Binder design against a pentacotripeptide-repeat region from Amborella trichopoda

The surface covered by the binder is a mostly helical face near the target's C-terminus, where tryptophans, methionine and valines lie beside polar and acidic side chains. The target is the pentacotripeptide-repeat region of a PRORP domain-containing protein from Amborella trichopoda, and the binder is a 72-residue minibinder that meets it chiefly through its first and third helices. All structures and binding effects described here are computed predictions, not measurements.

Target sequence: MGKIGCQPDVVTHTTLTYGLGKDGRTEEAMALLEEMYHNGLNPDVVTYNTLVNALCKRNKVEEALALHKEMGKRGCQPDVVTYNTVIDGLCKGGRMEEAMSCWWKCVKMA

Starting binder sequence: PTPQERAAFRARLKATSKLRSGELNEREGVREYIRDLRALGVSDEDIKAMVPQLRAWAKRMYAEKAEEAANQ

Predicted complex (target, then binder):
Amino acid sequence: MGKIGCQPDVVTHTTLTYGLGKDGRTEEAMALLEEMYHNGLNPDVVTYNTLVNALCKRNKVEEALALHKEMGKRGCQPDVVTYNTVIDGLCKGGRMEEAMSCWWKCVKMA
Amino acid sequence: PTPQERAAFRARLKATSKLRSGELNEREGVREYIRDLRALGVSDEDIKAMVPQLRAWAKRMYAEKAEEAANQ
């Protein structure tokens, strides 16, 4: 009886979430992300960044901000890619004061 | 935000525009922004610590023009 790829589908969920995010199918990607949480799976930073970017490209800035906050709460440290994605979304949404604060926080991380 | 933070963000917007248009590549964009930070009084020690973040930002802004073309 050979070992099968029966990890709790983390590879499958990550691959699908990434693909859905790249295709702009953000509602489906967010639903799959929630399924990962229910199964005790932890998305990686690449998965989060893909979704944050997809949400920002669809002008869903509030959802992108909520996801950015959620990833930090779940122990997935936002990185410089995450910050730049959020800053772009805030700028496109006219939220310049928030973008300014976010940028300075990002460059002061080190 | 402080006056320095506001000025640094305005410099970011200026460099972002040049990176996205292709007027500056990644390296040129970082160099220009560092020059602006120095003019604002940001210490060389602080600037050195910021460089990885600045390179990531400039790389992303420069790559967005190619991404837009690929999506058309």
């Amino acid at each position: 009886m050979g070992k099968i790829g029966c990890q709790p589908d983390v590879v499958t969920h990550t691959t699908l979430t990434y693909g859905l995010g790249k295709d702009g199918r953000t509602e489906e990607a967010m639903a799959l992300l929630e399924e990962m949480y229910h199964n005790g799976l932890n998305p990686d930073v690449v998965t989060y960044n893909t979704l944050v970017n997809a949400l920002c490209k669809r002008n869903k800035v509030e959802e992108a901000l909520a996801l950015h906050k959620e990833m930090g709460k779940r122990g997935c440290q936002p990185d410089v890619v995450t910050y730049n994605t959020v800053i772009d979304g805030l700028c496109k949404g006219g939220r310049m004061e928030e973008a300014m604060s976010c940028w300075w926080k990002c460059v002061k991380m080190a | 935000p402080t006056p320095q933070e506001r000025a640094a963000f305005r410099a970011r917007l200026k460099a972002t525009s040049k990176l996205r248009s292709g007027e500056l590549n990644e390296r040129e964009g970082v160099r220009e922004y560092i020059r602006d930070l120095r003019a604002l009084g940001v210490s060389d020690e602080d600037i050195k610590a910021m460089v990885p973040q600045l390179r990531a930002w400039a790389k992303r802004m420069y790559a967005e023009k190619a991404e837009e073309a690929a999506n058309q």

Each round alters the running best, which at first is the starting design. Changes are always made in the binder.

Round 1. Helix 3 takes glutamate in place of Met50, which rests against the target's Trp104 and Val107, and lysine in place of Arg60, which touches target Asn84 and hydrogen-bonds to Thr85. Under these changes, predicted binding is much worse. The variant has no reliable placement on the target. Putting a charge against a nonpolar patch is a plausible cost, though losing arginine's broad hydrogen-bonding group could also matter.

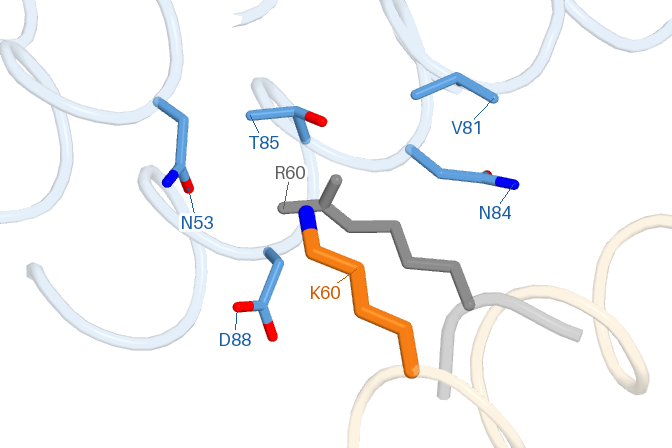
Lysine in place of Arg60 near target Asn84, Thr85 and Asp88, with the old side chain gray, the new one orange and target residues blue. Only one of the repeated predictions is pictured each time, with dashes for its possible hydrogen bonds; the discussion ignores those that don't recur across predictions.

Round 2. Isoleucine in place of Leu54 and leucine in place of Met61 both fall in helix 3. Leu54 touches the target's Trp103, while Met61 has no lasting partner on the target. The pair may render the binder far less potent at binding than the running best, according to the prediction. No dependable complex emerges. Isoleucine branches close to the backbone and may fit poorly where leucine sits, but either change could be responsible.

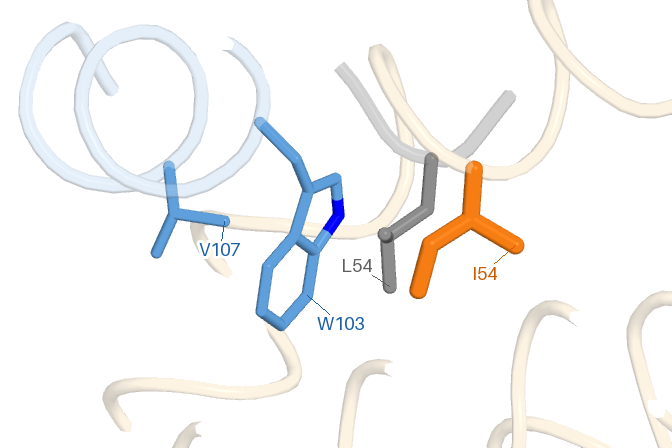
Isoleucine in place of Leu54, with target Trp103 and Val107.

Round 3. Alanine goes in place of Pro1, which lies against target Glu97 and Met100, and proline in place of Arg12, which hydrogen-bonds to target Asn84 and touches Trp103. For this binder, the computed association is strongly disfavored relative to the running best. Its position on the target is uncertain. Proline lacks a backbone amide hydrogen and probably disrupts helix 1.

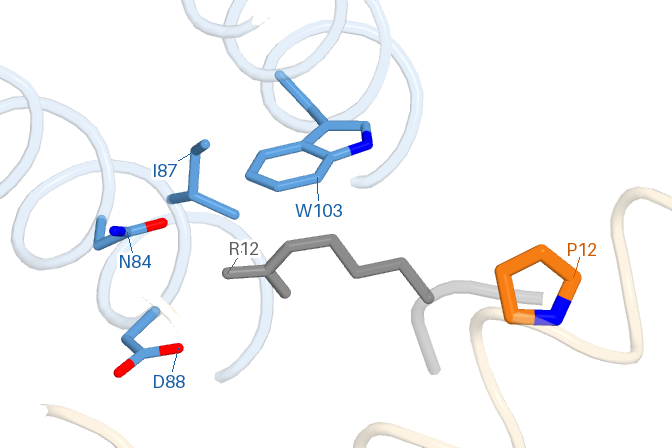
Proline in place of Arg12, overlaid on the earlier pose, with target Asn84, Ile87, Asp88 and Trp103.

Round 4. Helix 1 receives methionine in place of Glu5 and isoleucine in place of Phe9. Glu5 touches and hydrogen-bonds to the target's Trp104, and Phe9 nestles among target Ile87, Cys91, Ala99, Met100 and Trp103. Under these changes, modelled binding is far worse. The binder cannot be placed with confidence. Isoleucine may underfill the hollow that the ring occupies, and methionine cannot replace glutamate's hydrogen bond.

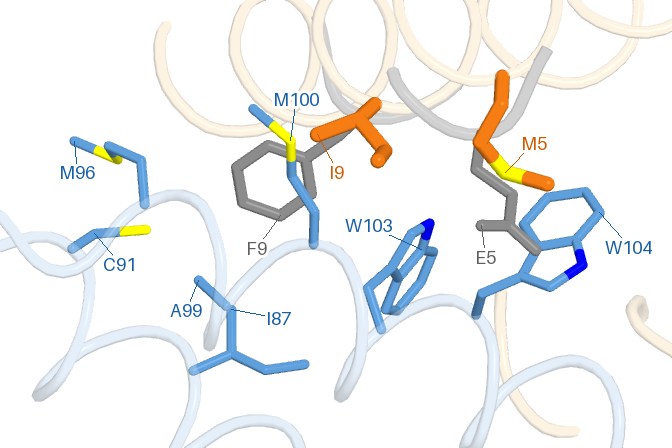
Isoleucine in place of Phe9 and methionine in place of Glu5, overlaid on the earlier pose near target Met100, Trp103 and Trp104.

Round 5. Glutamate goes in place of Pro1, next to target Glu97 and Met100, and isoleucine in place of Glu67, which has no regular target contact in helix 3. These changes may render the binder much less potent than the running best, as modelled. Again no trustworthy arrangement appears. Repulsion between the new glutamate and target Glu97 is one possible reason.

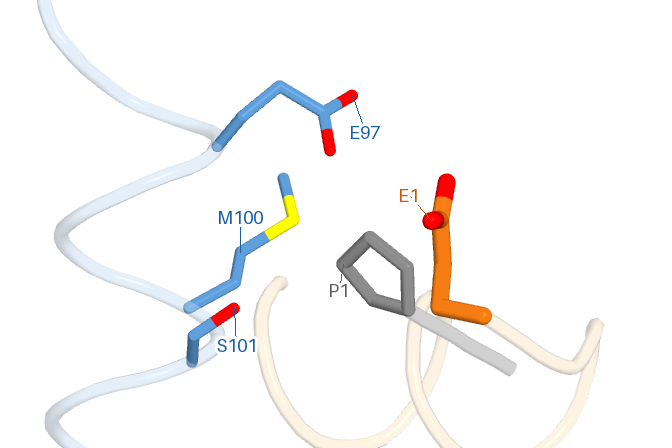
Glutamate in place of Pro1, overlaid on the earlier pose, with target Glu97, Met100 and Ser101.

Round 6. The changes are glycine in place of Ala7, a helix 1 residue without a consistent target partner, and asparagine in place of Trp57, which leans on target Trp103 from helix 3. For the binder carrying both, predicted association is strongly favored, and it becomes the running best. Asn57 meets target Asn84, and Gly7 makes no contact. The binder's Ala8 and Met50 now reach Trp103, and its Gln53 forms a backbone hydrogen bond with Asn84. Its Tyr33 loses a hydrogen bond to Trp103, Ala8 leaves Trp104, and Pro1 leaves Glu97. Removing the bulky ring may let the helices settle differently around Trp103, although glycine's share is unknown.

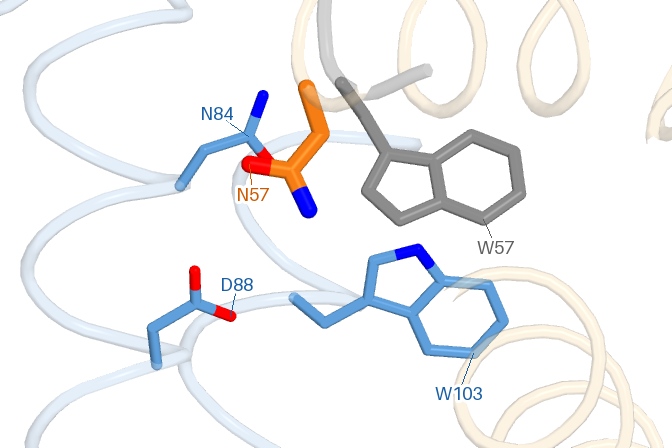
Asparagine in place of Trp57, with target Asn84, Asp88 and Trp103.

Round 7. Serine goes in place of Tyr33, which now only grazes target Trp103 from helix 2, and phenylalanine in place of Met50, which touches target Trp103, Trp104 and Val107. Under these changes, binding is predicted to be much worse. Ser33 is out of contact and Phe50 keeps methionine's partners, but the binder's Gln53 loses target Val80 and its backbone bond to Asn84. Despite new contacts from the binder's Arg12 and Arg60, the rigid ring may displace helix 3, or losing tyrosine may loosen the fold.

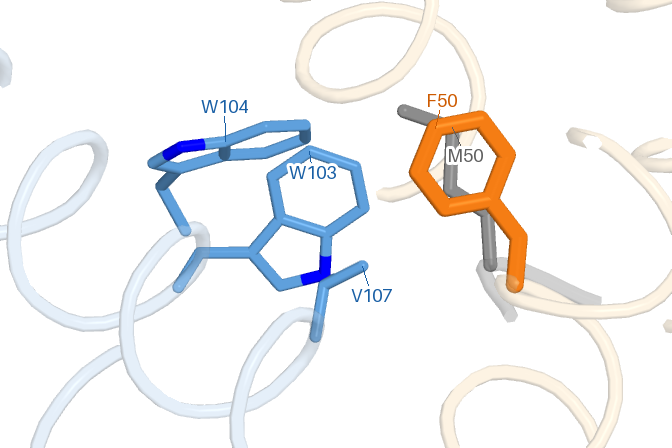
Phenylalanine in place of Met50, with target Trp103, Trp104 and Val107.

Round 8. Phenylalanine goes in place of Pro1, which touches target Met100, and leucine in place of Asp46, which brushes target Trp104 from helix 3. The pair may render the binder more potent, by prediction, and this design becomes the running best. Phe1 spreads across target Met100, Ser101 and Trp104. Leu46 also settles against Trp104, while the binder's Met50 releases it. Covering this tryptophan with nonpolar side chains is the likely benefit, and either change could supply it.

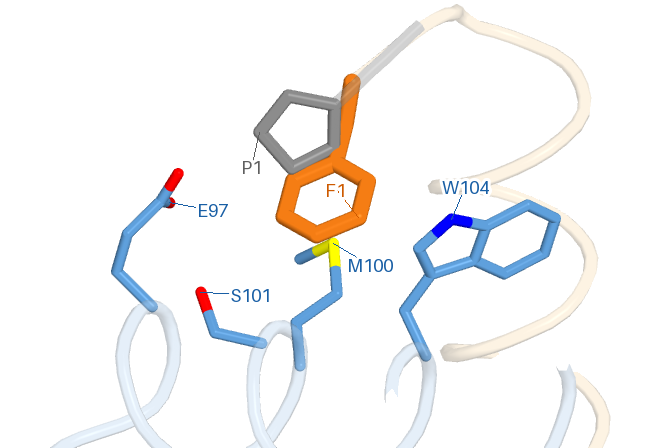
Phenylalanine in place of Pro1, with target Glu97, Met100, Ser101 and Trp104.

Round 9. Serine in place of Phe1 alters the residue covering target Met100, Ser101 and Trp104. It comes with phenylalanine in place of Arg6, which forms a salt bridge with target Glu97 and touches Met100. For this binder, modelled association is disfavored relative to the running best. Both new residues touch only Met100. Reduced cover of Trp104 and the missing salt bridge are both candidate causes, even though the binder's Met50 returns to Trp104.

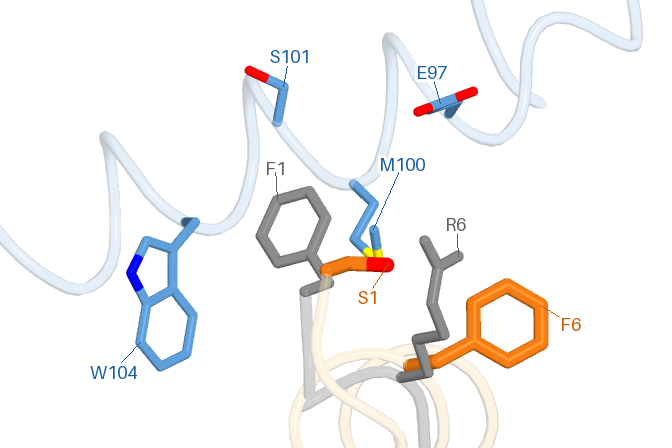
Serine in place of Phe1 and phenylalanine in place of Arg6, with target Glu97, Met100, Ser101 and Trp104.

Round 10. Leucine goes in place of Phe1, again beside target Met100, Ser101 and Trp104, and methionine in place of Phe9, now seated against target Ala99, Met100 and Trp103. Under these changes, computed binding is far worse. The prediction finds no convincing complex. Both replacements are hydrophobic, which suggests that the size and flat shape of one or both rings matter.

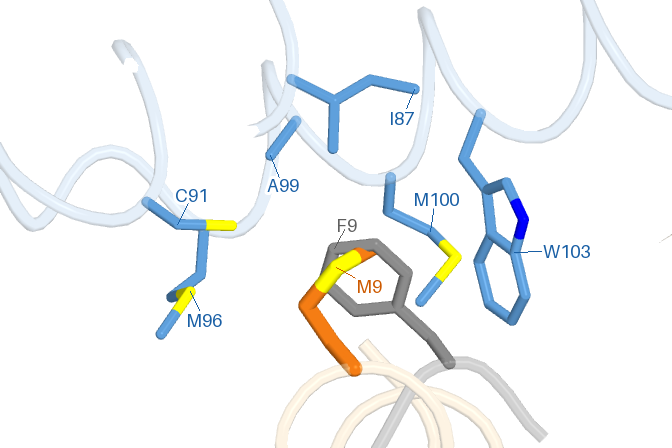
Methionine in place of Phe9, with target Ala99, Met100, Trp103 and their neighbors.

Round 11. Leucine goes in place of Phe9, at the same hollow, and alanine in place of Gln53, which touches target Val80, Cys106 and Val107 and makes a backbone hydrogen bond with Asn84. The pair may render the binder far less potent than the running best in the model. No placement is reliable. Shrinking both side chains probably weakens the grip of helices 1 and 3 together.

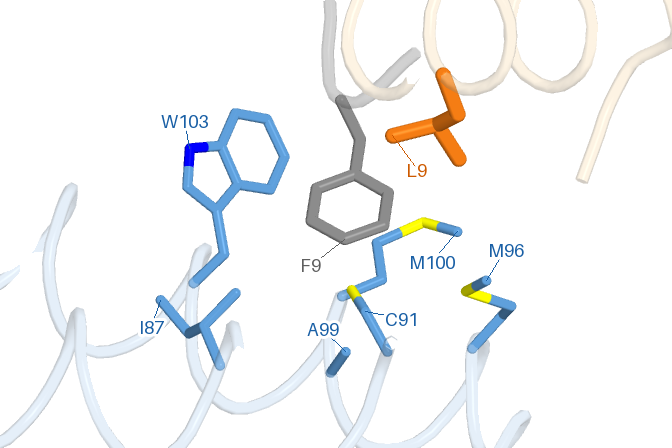
Leucine in place of Phe9, overlaid on the earlier pose near target Ala99, Met100 and Trp103.

Round 12. Tyrosine goes in place of Phe1, over target Met100, Ser101 and Trp104, and tryptophan in place of Glu67, which now forms a salt bridge with target Lys22. For this binder, predicted association is about on par with the running best, which stays. Tyr1 keeps phenylalanine's contacts, and Trp67 lies against Lys22. Either ring seems acceptable at position 1. The lost salt bridge may be dispensable, or offset by a new one between the binder's Arg12 and target Asp88.

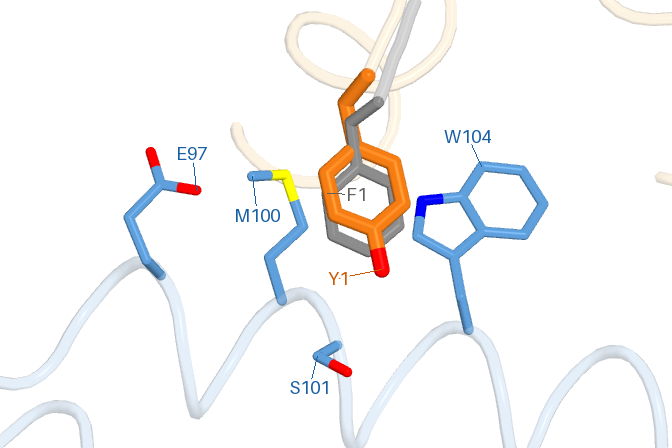
Tyrosine in place of Phe1, with target Glu97, Met100, Ser101 and Trp104.

Round 13. Glutamate goes in place of Asn57, which touches target Asn84 and at this stage hydrogen-bonds to Asp88, and histidine in place of Arg60, now salt-bridged to that same aspartate. Under these changes, binding is expected to be worse. Glu57 brings a negative charge close to Asp88, and His60 only skims target Asn53. The binder's Arg12 also loses target Ile87 and Trp103. Trading attraction for repulsion at Asp88 is the likely explanation.

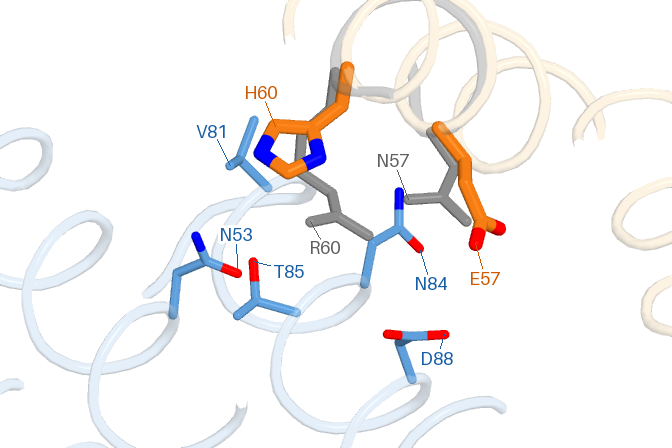
Histidine in place of Arg60 and glutamate in place of Asn57, with target Asn53, Asn84 and Asp88.

Round 14. Phenylalanine goes in place of Arg12, which hydrogen-bonds to target Asn84 and touches Ile87 and Trp103. Valine goes in place of Ile34, a helix 2 residue clear of the target. The pair may render the binder more potent, as computed, and it becomes the running best. Phe12 rests against Trp103, while Val34 stays clear. The binder's Gln53 and Asn57 gain hydrogen bonds to Asn84 and its Leu13 reaches target Cys91, though Gln53 loses Val107. The ring may suit Trp103 while freeing Asn84 for helix 3, but valine's contribution cannot be separated.

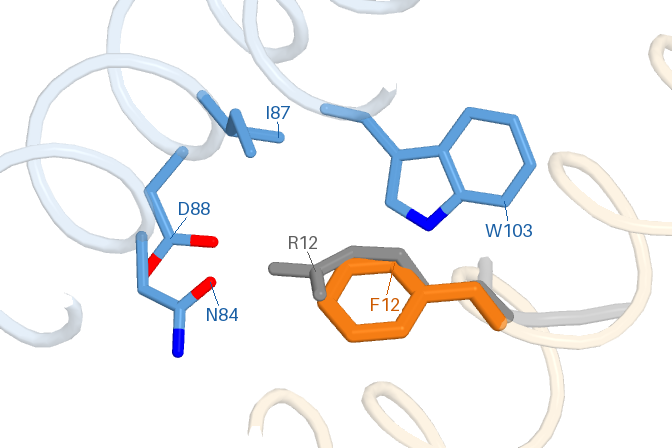
Phenylalanine in place of Arg12, with target Asn84, Ile87, Asp88 and Trp103.

Round 15. Alanine goes in place of Glu5, which touches target Trp104, and glutamine in place of Asn57, which hydrogen-bonds to target Asn84. For this binder, computed association roughly matches the running best, which is retained. Ala5 just brushes target Trp103, and Gln57 still touches Asn84 but hydrogen-bonds to Asp88 instead. Position 57 appears to accept either neutral amide, and Glu5 seems to add little here.

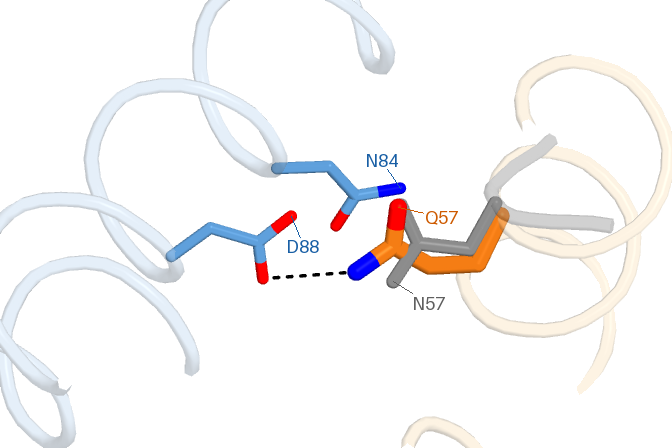
Glutamine in place of Asn57, with target Asn84 and Asp88.

Round 16. Isoleucine goes in place of Gln53, which touches target Val80 and Cys106 and has side-chain and backbone bonds with Asn84. Asparagine goes in place of Arg60, which touches Asn84 and pairs with Asp88. Under these changes, predicted binding is worse. Ile53 keeps Cys106 and the backbone bond and gains Val107, but loses Val80 and the side-chain bond. Asn60 scarcely reaches target Val81 and Asn84, and the binder's Leu13 leaves Cys91. The lost polar links probably outweigh the added nonpolar contact.

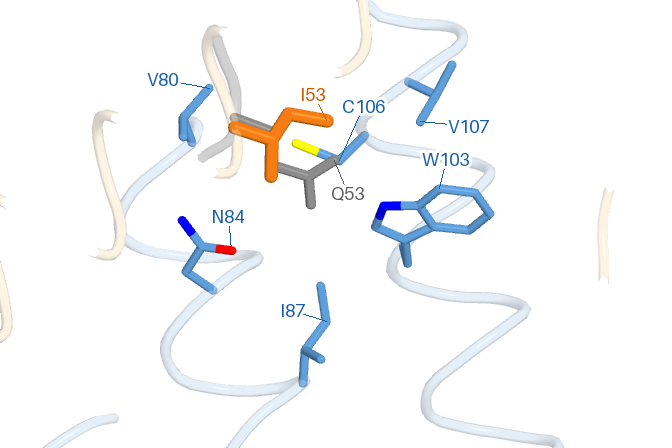
Isoleucine in place of Gln53, with target Val80, Asn84, Cys106 and Val107.

Round 17. Glycine goes in place of Arg6, the partner of target Glu97 and Met100, and serine in place of Ala49, which lightly touches target Val107 and Ala110 from helix 3. The pair may leave the binder about as potent as the running best, by prediction, and is not carried forward. Ser49 keeps the faint contacts, while Gly6 only grazes Met100. The Glu97 salt bridge thus seems dispensable, which points toward the loss of Phe1 as the cost in round 9, without proving it.

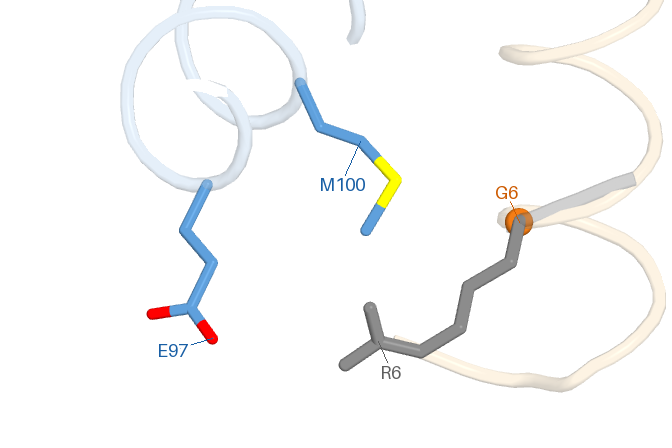
Glycine in place of Arg6, with target Glu97 and Met100.

Round 18. Isoleucine goes in place of Phe9, against target Ala99, Met100 and Trp103, and aspartate in place of Glu64, which just reaches target Asn53 from helix 3. For this binder, modelled association is disfavored relative to the running best. Ile9 keeps Met100 and Trp103 but loses Ala99, and Asp64 is out of contact. Although the binder's Met50 gains Trp104 and its Gln53 bonds to Trp103, an incompletely filled hollow is the likeliest cost.

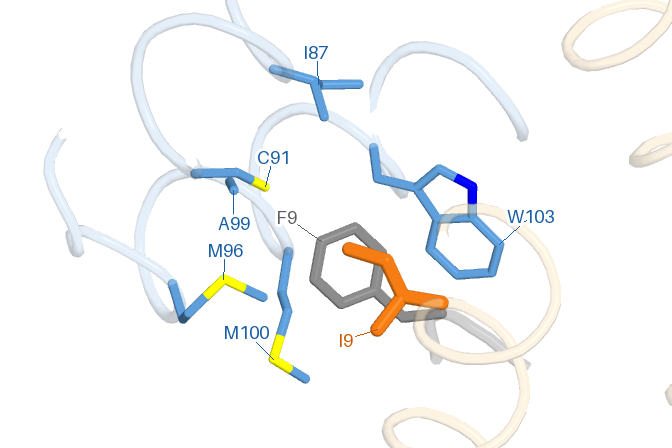
Isoleucine in place of Phe9, with target Ala99, Met100, Trp103 and their neighbors.

The best design overall comes from round 14 and carries the changes of rounds 6, 8 and 14: Phe1, Gly7, Phe12, Val34, Leu46 and Asn57. Its interface is modelled with confidence, and it is predicted to bind far better than the starting design.

Final binder sequence: FTPQERGAFRAFLKATSKLRSGELNEREGVREYVRDLRALGVSDELIKAMVPQLRANAKRMYAEKAEEAANQ

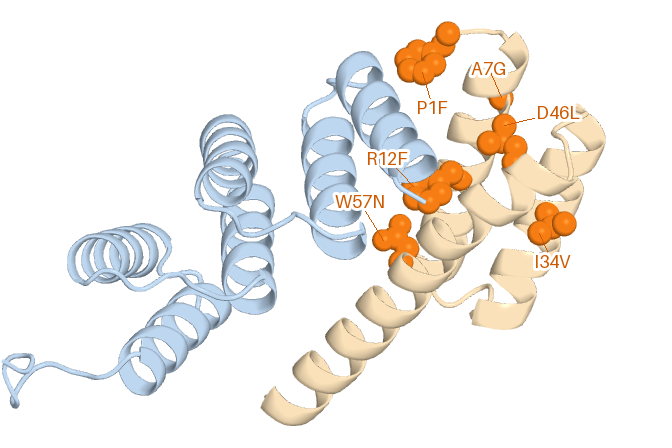
The final complex, with the target pale blue, the binder pale orange and side chains that differ from the start as orange spheres.

The predictions favor a binder that wraps the target's Met100, Trp103 and Trp104 in nonpolar side chains: phenylalanine or tyrosine at binder position 1, phenylalanine at 9 and 12, leucine at 46 and methionine at 50. Every variant that replaces Phe9 with a nonaromatic residue fares worse. Around target Asn84 and Asp88, they favor polar partners: glutamine at binder position 53, a neutral amide at 57 and arginine at 60. Positions 5, 6, 49 and 67 look more forgiving.

The predictions argue against acidic side chains near target Asp88 or Glu97, a charge or rigid ring at binder position 50, tryptophan at 57, and proline within helix 1. Because every round pairs its changes, these preferences remain inferences, firmest where several rounds agree.